Interviewer: An exposed tryptophan stands out on the strands that form this site. Whose surface is it?

Designer: It belongs to the small ribosomal subunit protein bS6 from Bacillota, and the binder is a nanobody. The structures here are models, so every effect on binding is a prediction rather than a measurement.

Interviewer: The target sequence is: MKKYEVLYILANNLDEAAKEAQIAKYEAIVTNAGGEVTTTKWGVKKLAYPINFKSEGYYVLTEFTANADLPLEIERQMRIAKDEVLRFMIVAKD

The starting nanobody, numbered sequentially rather than by an antibody scheme, is: QVQLVESGGGLVQPGRSLRLSCAASGYTLGGNVVAWYRQAPGKQRELVASILSSGITLYADSVKGRFTISRDNGKNTVYLQMNSLKPEDTAVYYCNVRLYGYWGQGTQVTVSS

This is the structural model for those sequences.
């Protein structure tokens, strides 16, 4: 398995339960595939420029291990979640 | 065996600066998420700053604008530059590689007049 990180920004107008549901969804994708996962909630921060007319977002960093096709599935799920995930960036660390 | 060693702590007056170092052996810090945490007496350890493998830096609101995290891959070392220090910054500072749970022993920073 290789190491990956994803930094993603949740819409801050989501309530706490919705933010936690998004985080849990992506962690489950990793754990269901047999990977290790650790999430750091950085919280509300100002955006360098507005995204969808929002000036703030809820920053989440998730580090994980996975086989090479799993980051593609996470990326696909984040793209589908347009109302919840404002931006994401996945980086391979190996 | 992986070791993380923090250094650069000390006793300083408010408004002064310190630079902390986290040097690693047995592990490459470049290409990994490295974080600084701090723990004041009687308090829980709190996240202060992180540098991501991409080079993105993130800071706790309490230190943003005063602290800067950086990395020197040639020296396998991560730094925390702490400017405009306040008594509230008094803590033991730890570096951490979070995915694998590697922690250093910590370095004491005391800000007192």
């Amino acid at each position: 398995m290789k190491k990956y990180e994803v930094l993603y920004i949740l819409a801050n107008n989501l309530d706490e339960a919705a933010k936690e549901a998004q985080i849990a969804k992506y962690e489950a994708i990793v754990t269901n595939a047999g990977g290790e996962v650790t999430t750091t909630k950085w919280g509300v921060k100002k955006l360098a420029y507005p995204i969808n007319f929002k000036s703030e977002g809820y920053y989440v960093l998730t580090e994980f291990t996975a086989n090479a096709d799993l980051p593609l599935e996470i990326e696909r799920q984040m793209r589908i979640a347009k109302d919840e995930v404002l931006r994401f960036m996945i980086v391979a660390k190996d | 065996q992986v070791q993380l060693v923090e250094s650069g702590g000390g006793l300083v007056q408010p408004g002064r600066s310190l630079r902390l170092s986290c040097a690693a052996s047995g592990y490459t810090l470049g290409g990994n998420v490295v974080a600084w945490y701090r723990q004041a007496p009687g308090k829980q350890r709190e996240l202060v700053a992180s540098i991501l493998s991409s080079g993105i830096t993130l800071y706790a609101d309490s230190v943003k604008g005063r602290f800067t995290i950086s990395r020197d891959n040639g020296k396998n070392t991560v730094y925390l530059q702490m400017n405009s220090l306040k008594p509230e910054d008094t803590a033991v500072y730890y570096c951490n590689v979070r995915l694998y749970g590697y922690w250093g022993q910590g370095t004491q920073v005391t800000v007192s007049s």

What does the nanobody mutation N32S do in CDR1?

Designer: It is predicted to be tolerated. Asparagine hydrogen-bonds to the target's K3, whereas the shorter serine only grazes the target's K93. That bond seems dispensable, but with no gain, the parent sequence stays as it is.

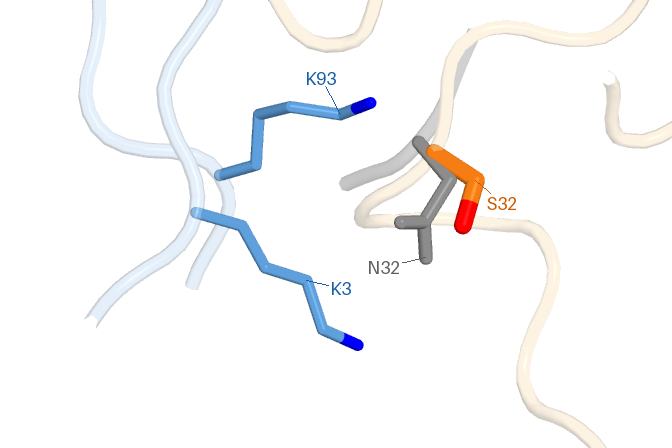
N32S near target K3 and K93, with the old side chain gray, the new one orange and target residues blue. Throughout, dashed lines are the polar contacts of just the one model drawn; a bond that most other predictions lack is treated as absent in the text.

Interviewer: How about L52Y, in CDR2?

Designer: Computed binding goes down. Leucine rests against the target's E5, L7 and L61, a largely hydrophobic patch. The tyrosine mutant has no reliable placement, so I can only infer that its ring fits poorly there.

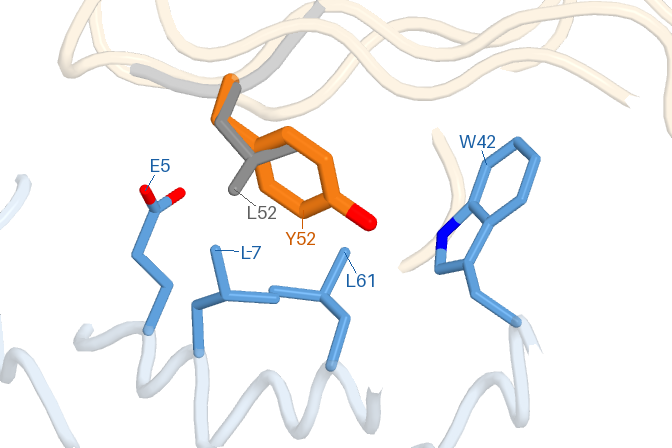
L52Y laid onto the parent's pose, with target E5, L7, W42 and L61.

Interviewer: And next door, S53N?

Designer: That is predicted to be harmless. Serine bonds to the target's E5 through both backbone and side chain. Asparagine keeps the backbone bond and reaches the backbone of the target's A92 instead, apparently an even trade. It isn't kept.

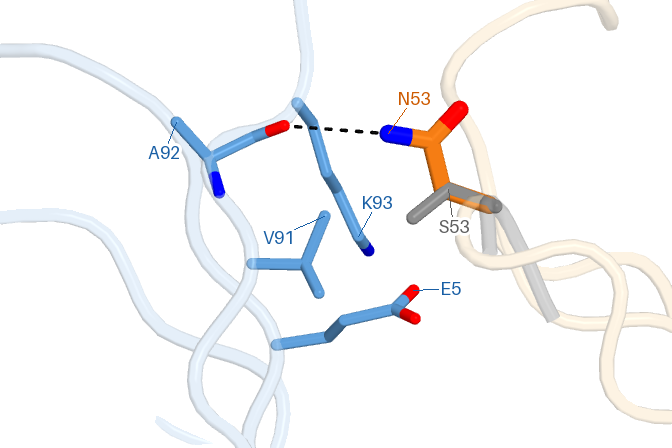
S53N with target E5, V91, A92 and K93.

Interviewer: What happens with L58D, further along CDR2?

Designer: It is predicted to be damaging. Leucine lies against that tryptophan, the target's W42. The mutant's pose is uncertain, but a short, charged aspartate is probably a poor way to cover an aromatic ring.

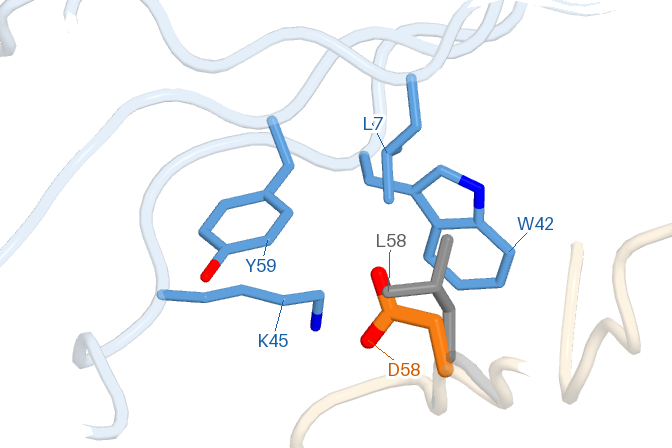
L58D laid onto the parent's pose, with target L7, W42, K45 and Y59.

Interviewer: Suppose the position stays hydrophobic, with L58V?

Designer: Computed binding drops here too, again without a dependable pose. Valine is a carbon shorter and branches nearer the backbone, so it may not reach W42 as leucine does.

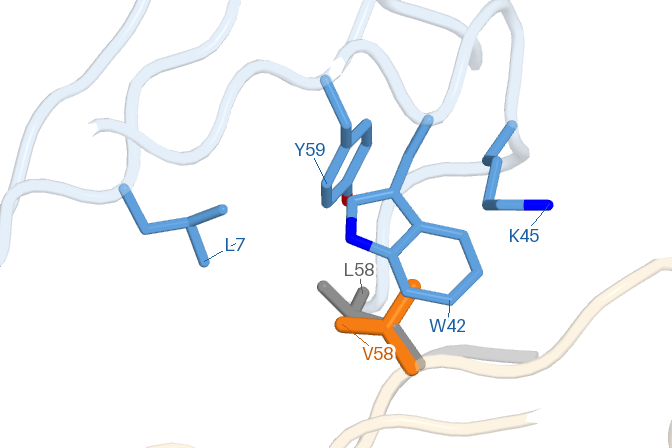
L58V with target L7, W42, K45 and Y59.

Interviewer: Over in CDR3, what about R98K?

Designer: This mutation is predicted to be advantageous. Like arginine, lysine touches the target's T38 and hydrogen-bonds to T40, and it adds a bond to the backbone of T39. The nanobody's L99 also gains contact with target E36, V37 and T38, although its I56 loses target M89. The slimmer side chain may let CDR3 settle closer. This mutant becomes the parent sequence.

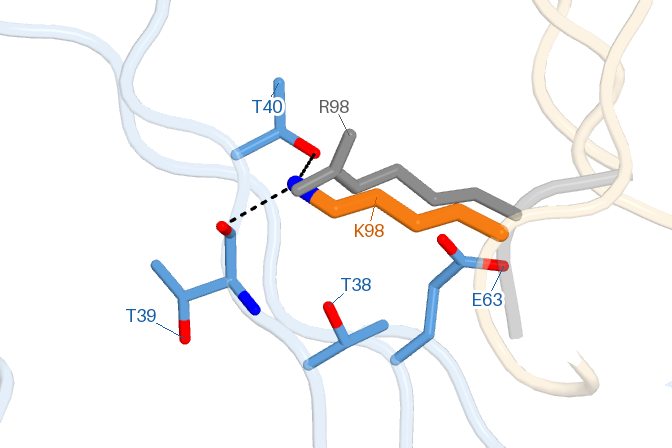
R98K with target T38, T39, T40 and E63.

Interviewer: On that background, what does T57P do?

Designer: Proline is predicted to be harmful. Neither residue keeps steady contact with the target, but the neighboring I56 loses its packing against target L7. Proline restricts the backbone, so it may distort this stretch of CDR2.

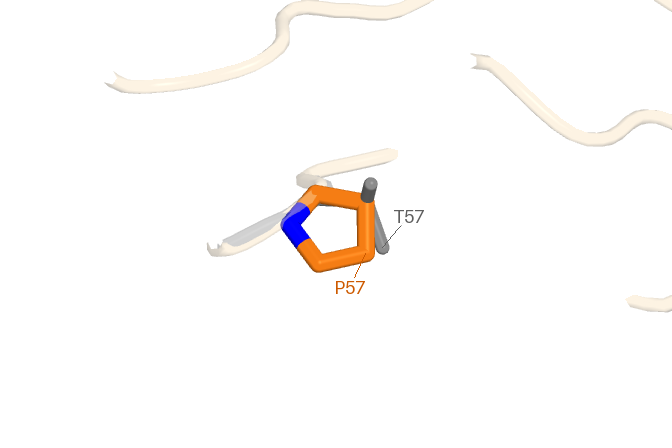
T57P, with no target residue close enough to be drawn.

Interviewer: How does S53N fare alongside K98?

Designer: Computed binding is essentially unchanged. The side-chain bond again moves from the target's E5 to the backbone of A92. The nanobody's S54 gains a backbone bond to E5, and I56 regains M89, yet the extra contacts bring no predicted advantage. Serine stays.

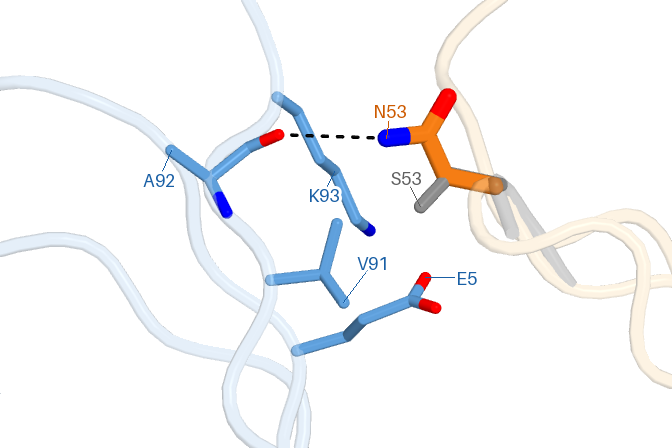
S53N in the K98 background, with target E5, V91, A92 and K93.

Interviewer: What about L52S?

Designer: Computed binding falls sharply. No trustworthy pose emerges, but a small polar serine would presumably leave the target's L7 and L61 uncovered where leucine had shielded them.

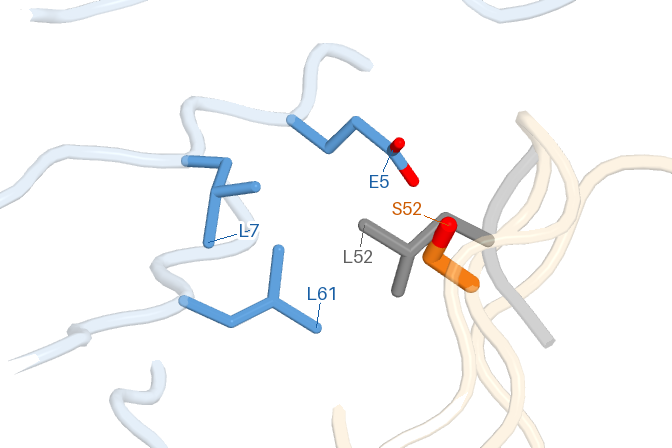
L52S with target E5, L7 and L61.

Interviewer: Back in CDR1, how does Y27R turn out?

Designer: It is predicted to be tolerated. Tyrosine's hydrogen bond to the target's K3 gives way to a positive charge near that lysine, while the nanobody's I56 picks up M89. Like charges should repel, but perhaps these flexible side chains are exposed enough for water to screen them. The parent sequence is unchanged.

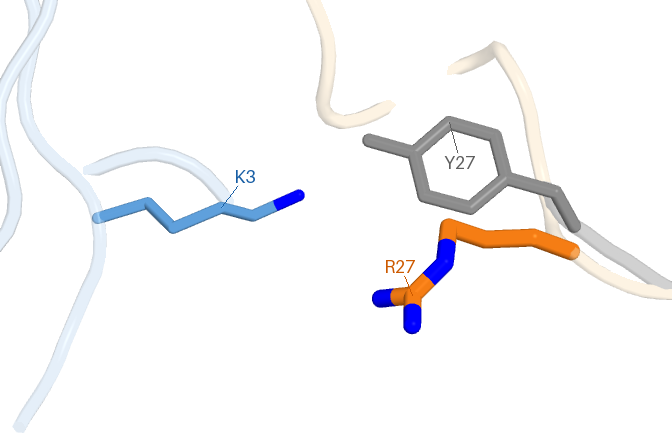
Y27R beside target K3.

Interviewer: And Y100G, in CDR3?

Designer: Computed binding goes up. Tyrosine leans on the target's K3, while glycine makes no lasting contact. The nanobody also loses the bond from N32 to K3 and the contact from L99 to V37, though I56 recovers M89. These contacts don't readily explain the gain; glycine may let the loop relax. G100 joins K98 in the parent sequence.

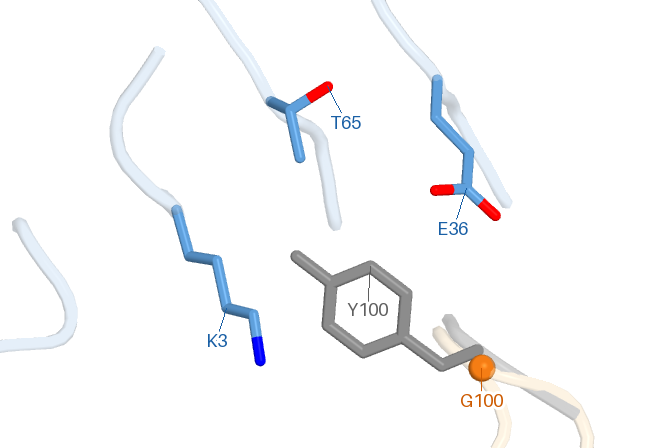
Y100G with target K3, E36 and T65.

Interviewer: What does V33T do in CDR1?

Designer: It is predicted to be helpful. Valine packs against the target's L61 and E63. Threonine keeps E63, gives up L61 and hydrogen-bonds to E5. The nanobody's S53 now also packs against E5, and L99 against K3. A hydroxyl on a valine-sized side chain seems to suit this acidic spot, and T33 is carried forward.

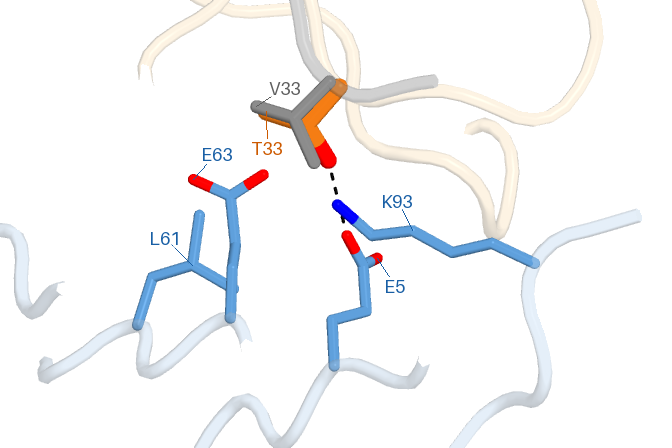
V33T with target E5, L61, E63 and K93.

Interviewer: How about I56L, in CDR2?

Designer: The swap is predicted to be damaging. Isoleucine sits against the target's L7, which leucine hardly reaches, and the nanobody's L58 loses a contact it has by now with target K45. The two side chains are isomers, so the position of the branch probably matters.

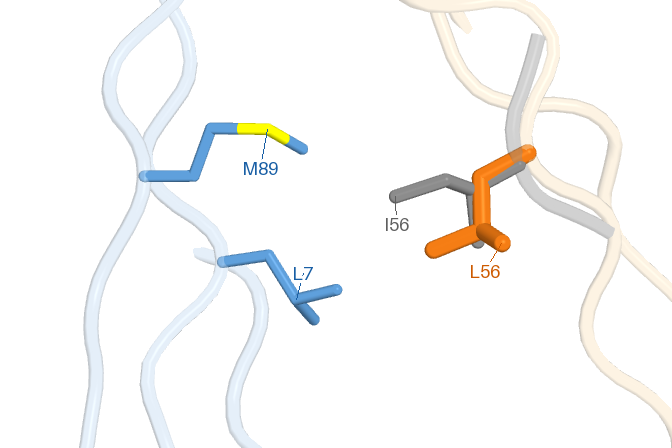
I56L with target L7 and M89.

Interviewer: What happens with T33W?

Designer: Tryptophan is predicted to be very harmful. The model cannot place this mutant with confidence. A large ring probably won't fit where threonine meets the target's E5 and E63, and where valine also found room.

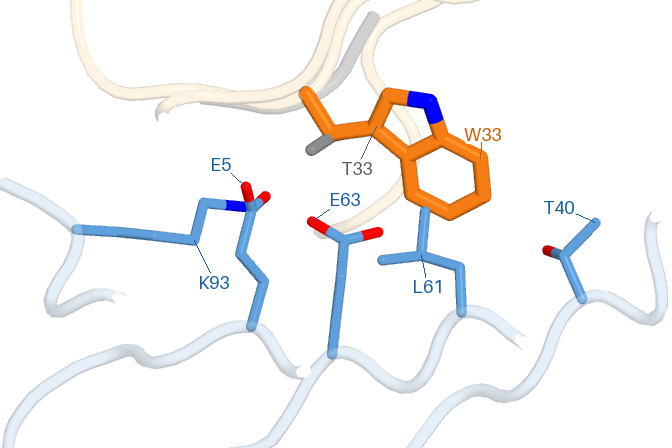
T33W with target E5, T40, L61, E63 and K93.

Interviewer: And L52V?

Designer: Computed binding drops steeply. In the parent sequence, leucine spans the target's L7 and L61. The mutant's pose is unresolved, but valine may be too short to do the same, despite being hydrophobic.

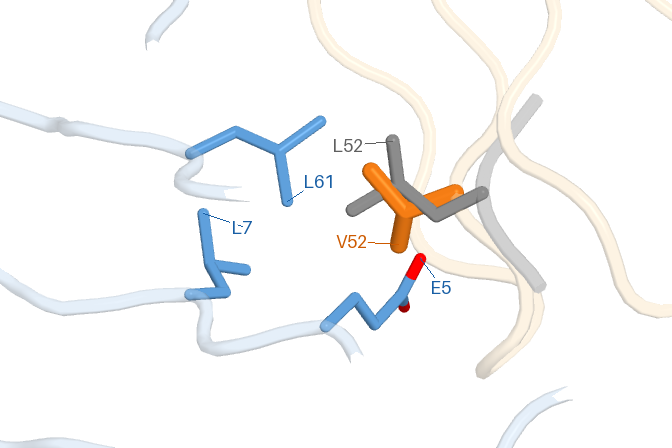
L52V with target E5, L7 and L61.

Interviewer: What about L58Y?

Designer: It is predicted to be severely damaging. Leucine here touches the target's W42 and K45. Tyrosine might be expected to stack on tryptophan, but no convincing pose appears. Since aspartate and valine also fare worse, I infer that the spot favors leucine's particular size and shape.

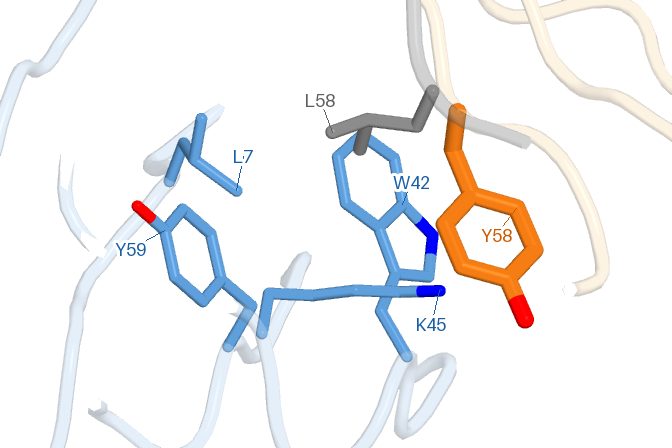
L58Y with target L7, W42, K45 and Y59.

Interviewer: How does L52M fare?

Designer: There is a large fall in computed binding, with no firm pose. Methionine is hydrophobic and close to leucine in volume, but unbranched. Taken with tyrosine, serine and valine, it suggests that the patch at target L7 and L61 selects for shape as well as greasiness.

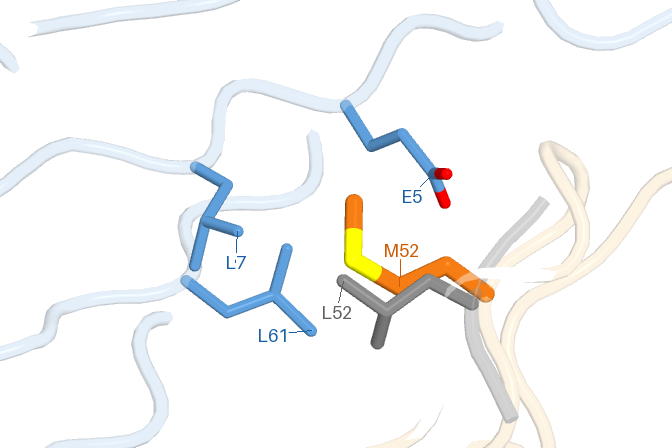
L52M with target E5, L7 and L61.

Interviewer: Which design comes out best overall?

Designer: V33T/R98K/Y100G. Its predicted binding is far better than that of the starting nanobody, though the modeled interface is only moderately confident.

Its sequence is: QVQLVESGGGLVQPGRSLRLSCAASGYTLGGNTVAWYRQAPGKQRELVASILSSGITLYADSVKGRFTISRDNGKNTVYLQMNSLKPEDTAVYYCNVKLGGYWGQGTQVTVSS

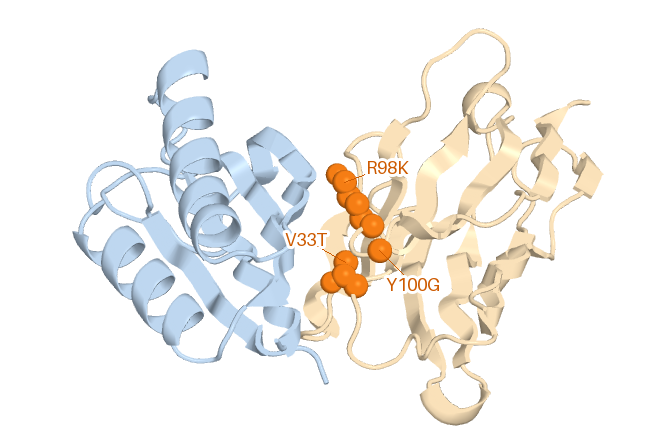
The final complex, with the target pale blue, the nanobody pale orange and side chains that differ from the start as orange spheres.

Interviewer: So what does this target want from a binder?

Designer: The predictions favor closely fitted, branched hydrophobic side chains in CDR2: L52 on the target's L7 and L61, I56 on L7, and L58 on W42 and K45. The nanobody's L47 and S50 also cover W42, and its Y59 backbone bonds to K45, though those positions are untested.

Beside that core, they favor small polar residues facing the target's E5, with threonine at nanobody position 33 and serine or asparagine at 53. In CDR3, they favor lysine at 98 for bonding to target T39 and T40, and glycine over tyrosine at 100, with L99 lying across target K3, E36, T38, E63 and F64. The bonds from CDR1 to K3 appear optional.

The changes to avoid, by these predictions, are bulk at 33, proline at 57, and replacing L52, I56 or L58, even with a close chemical relative.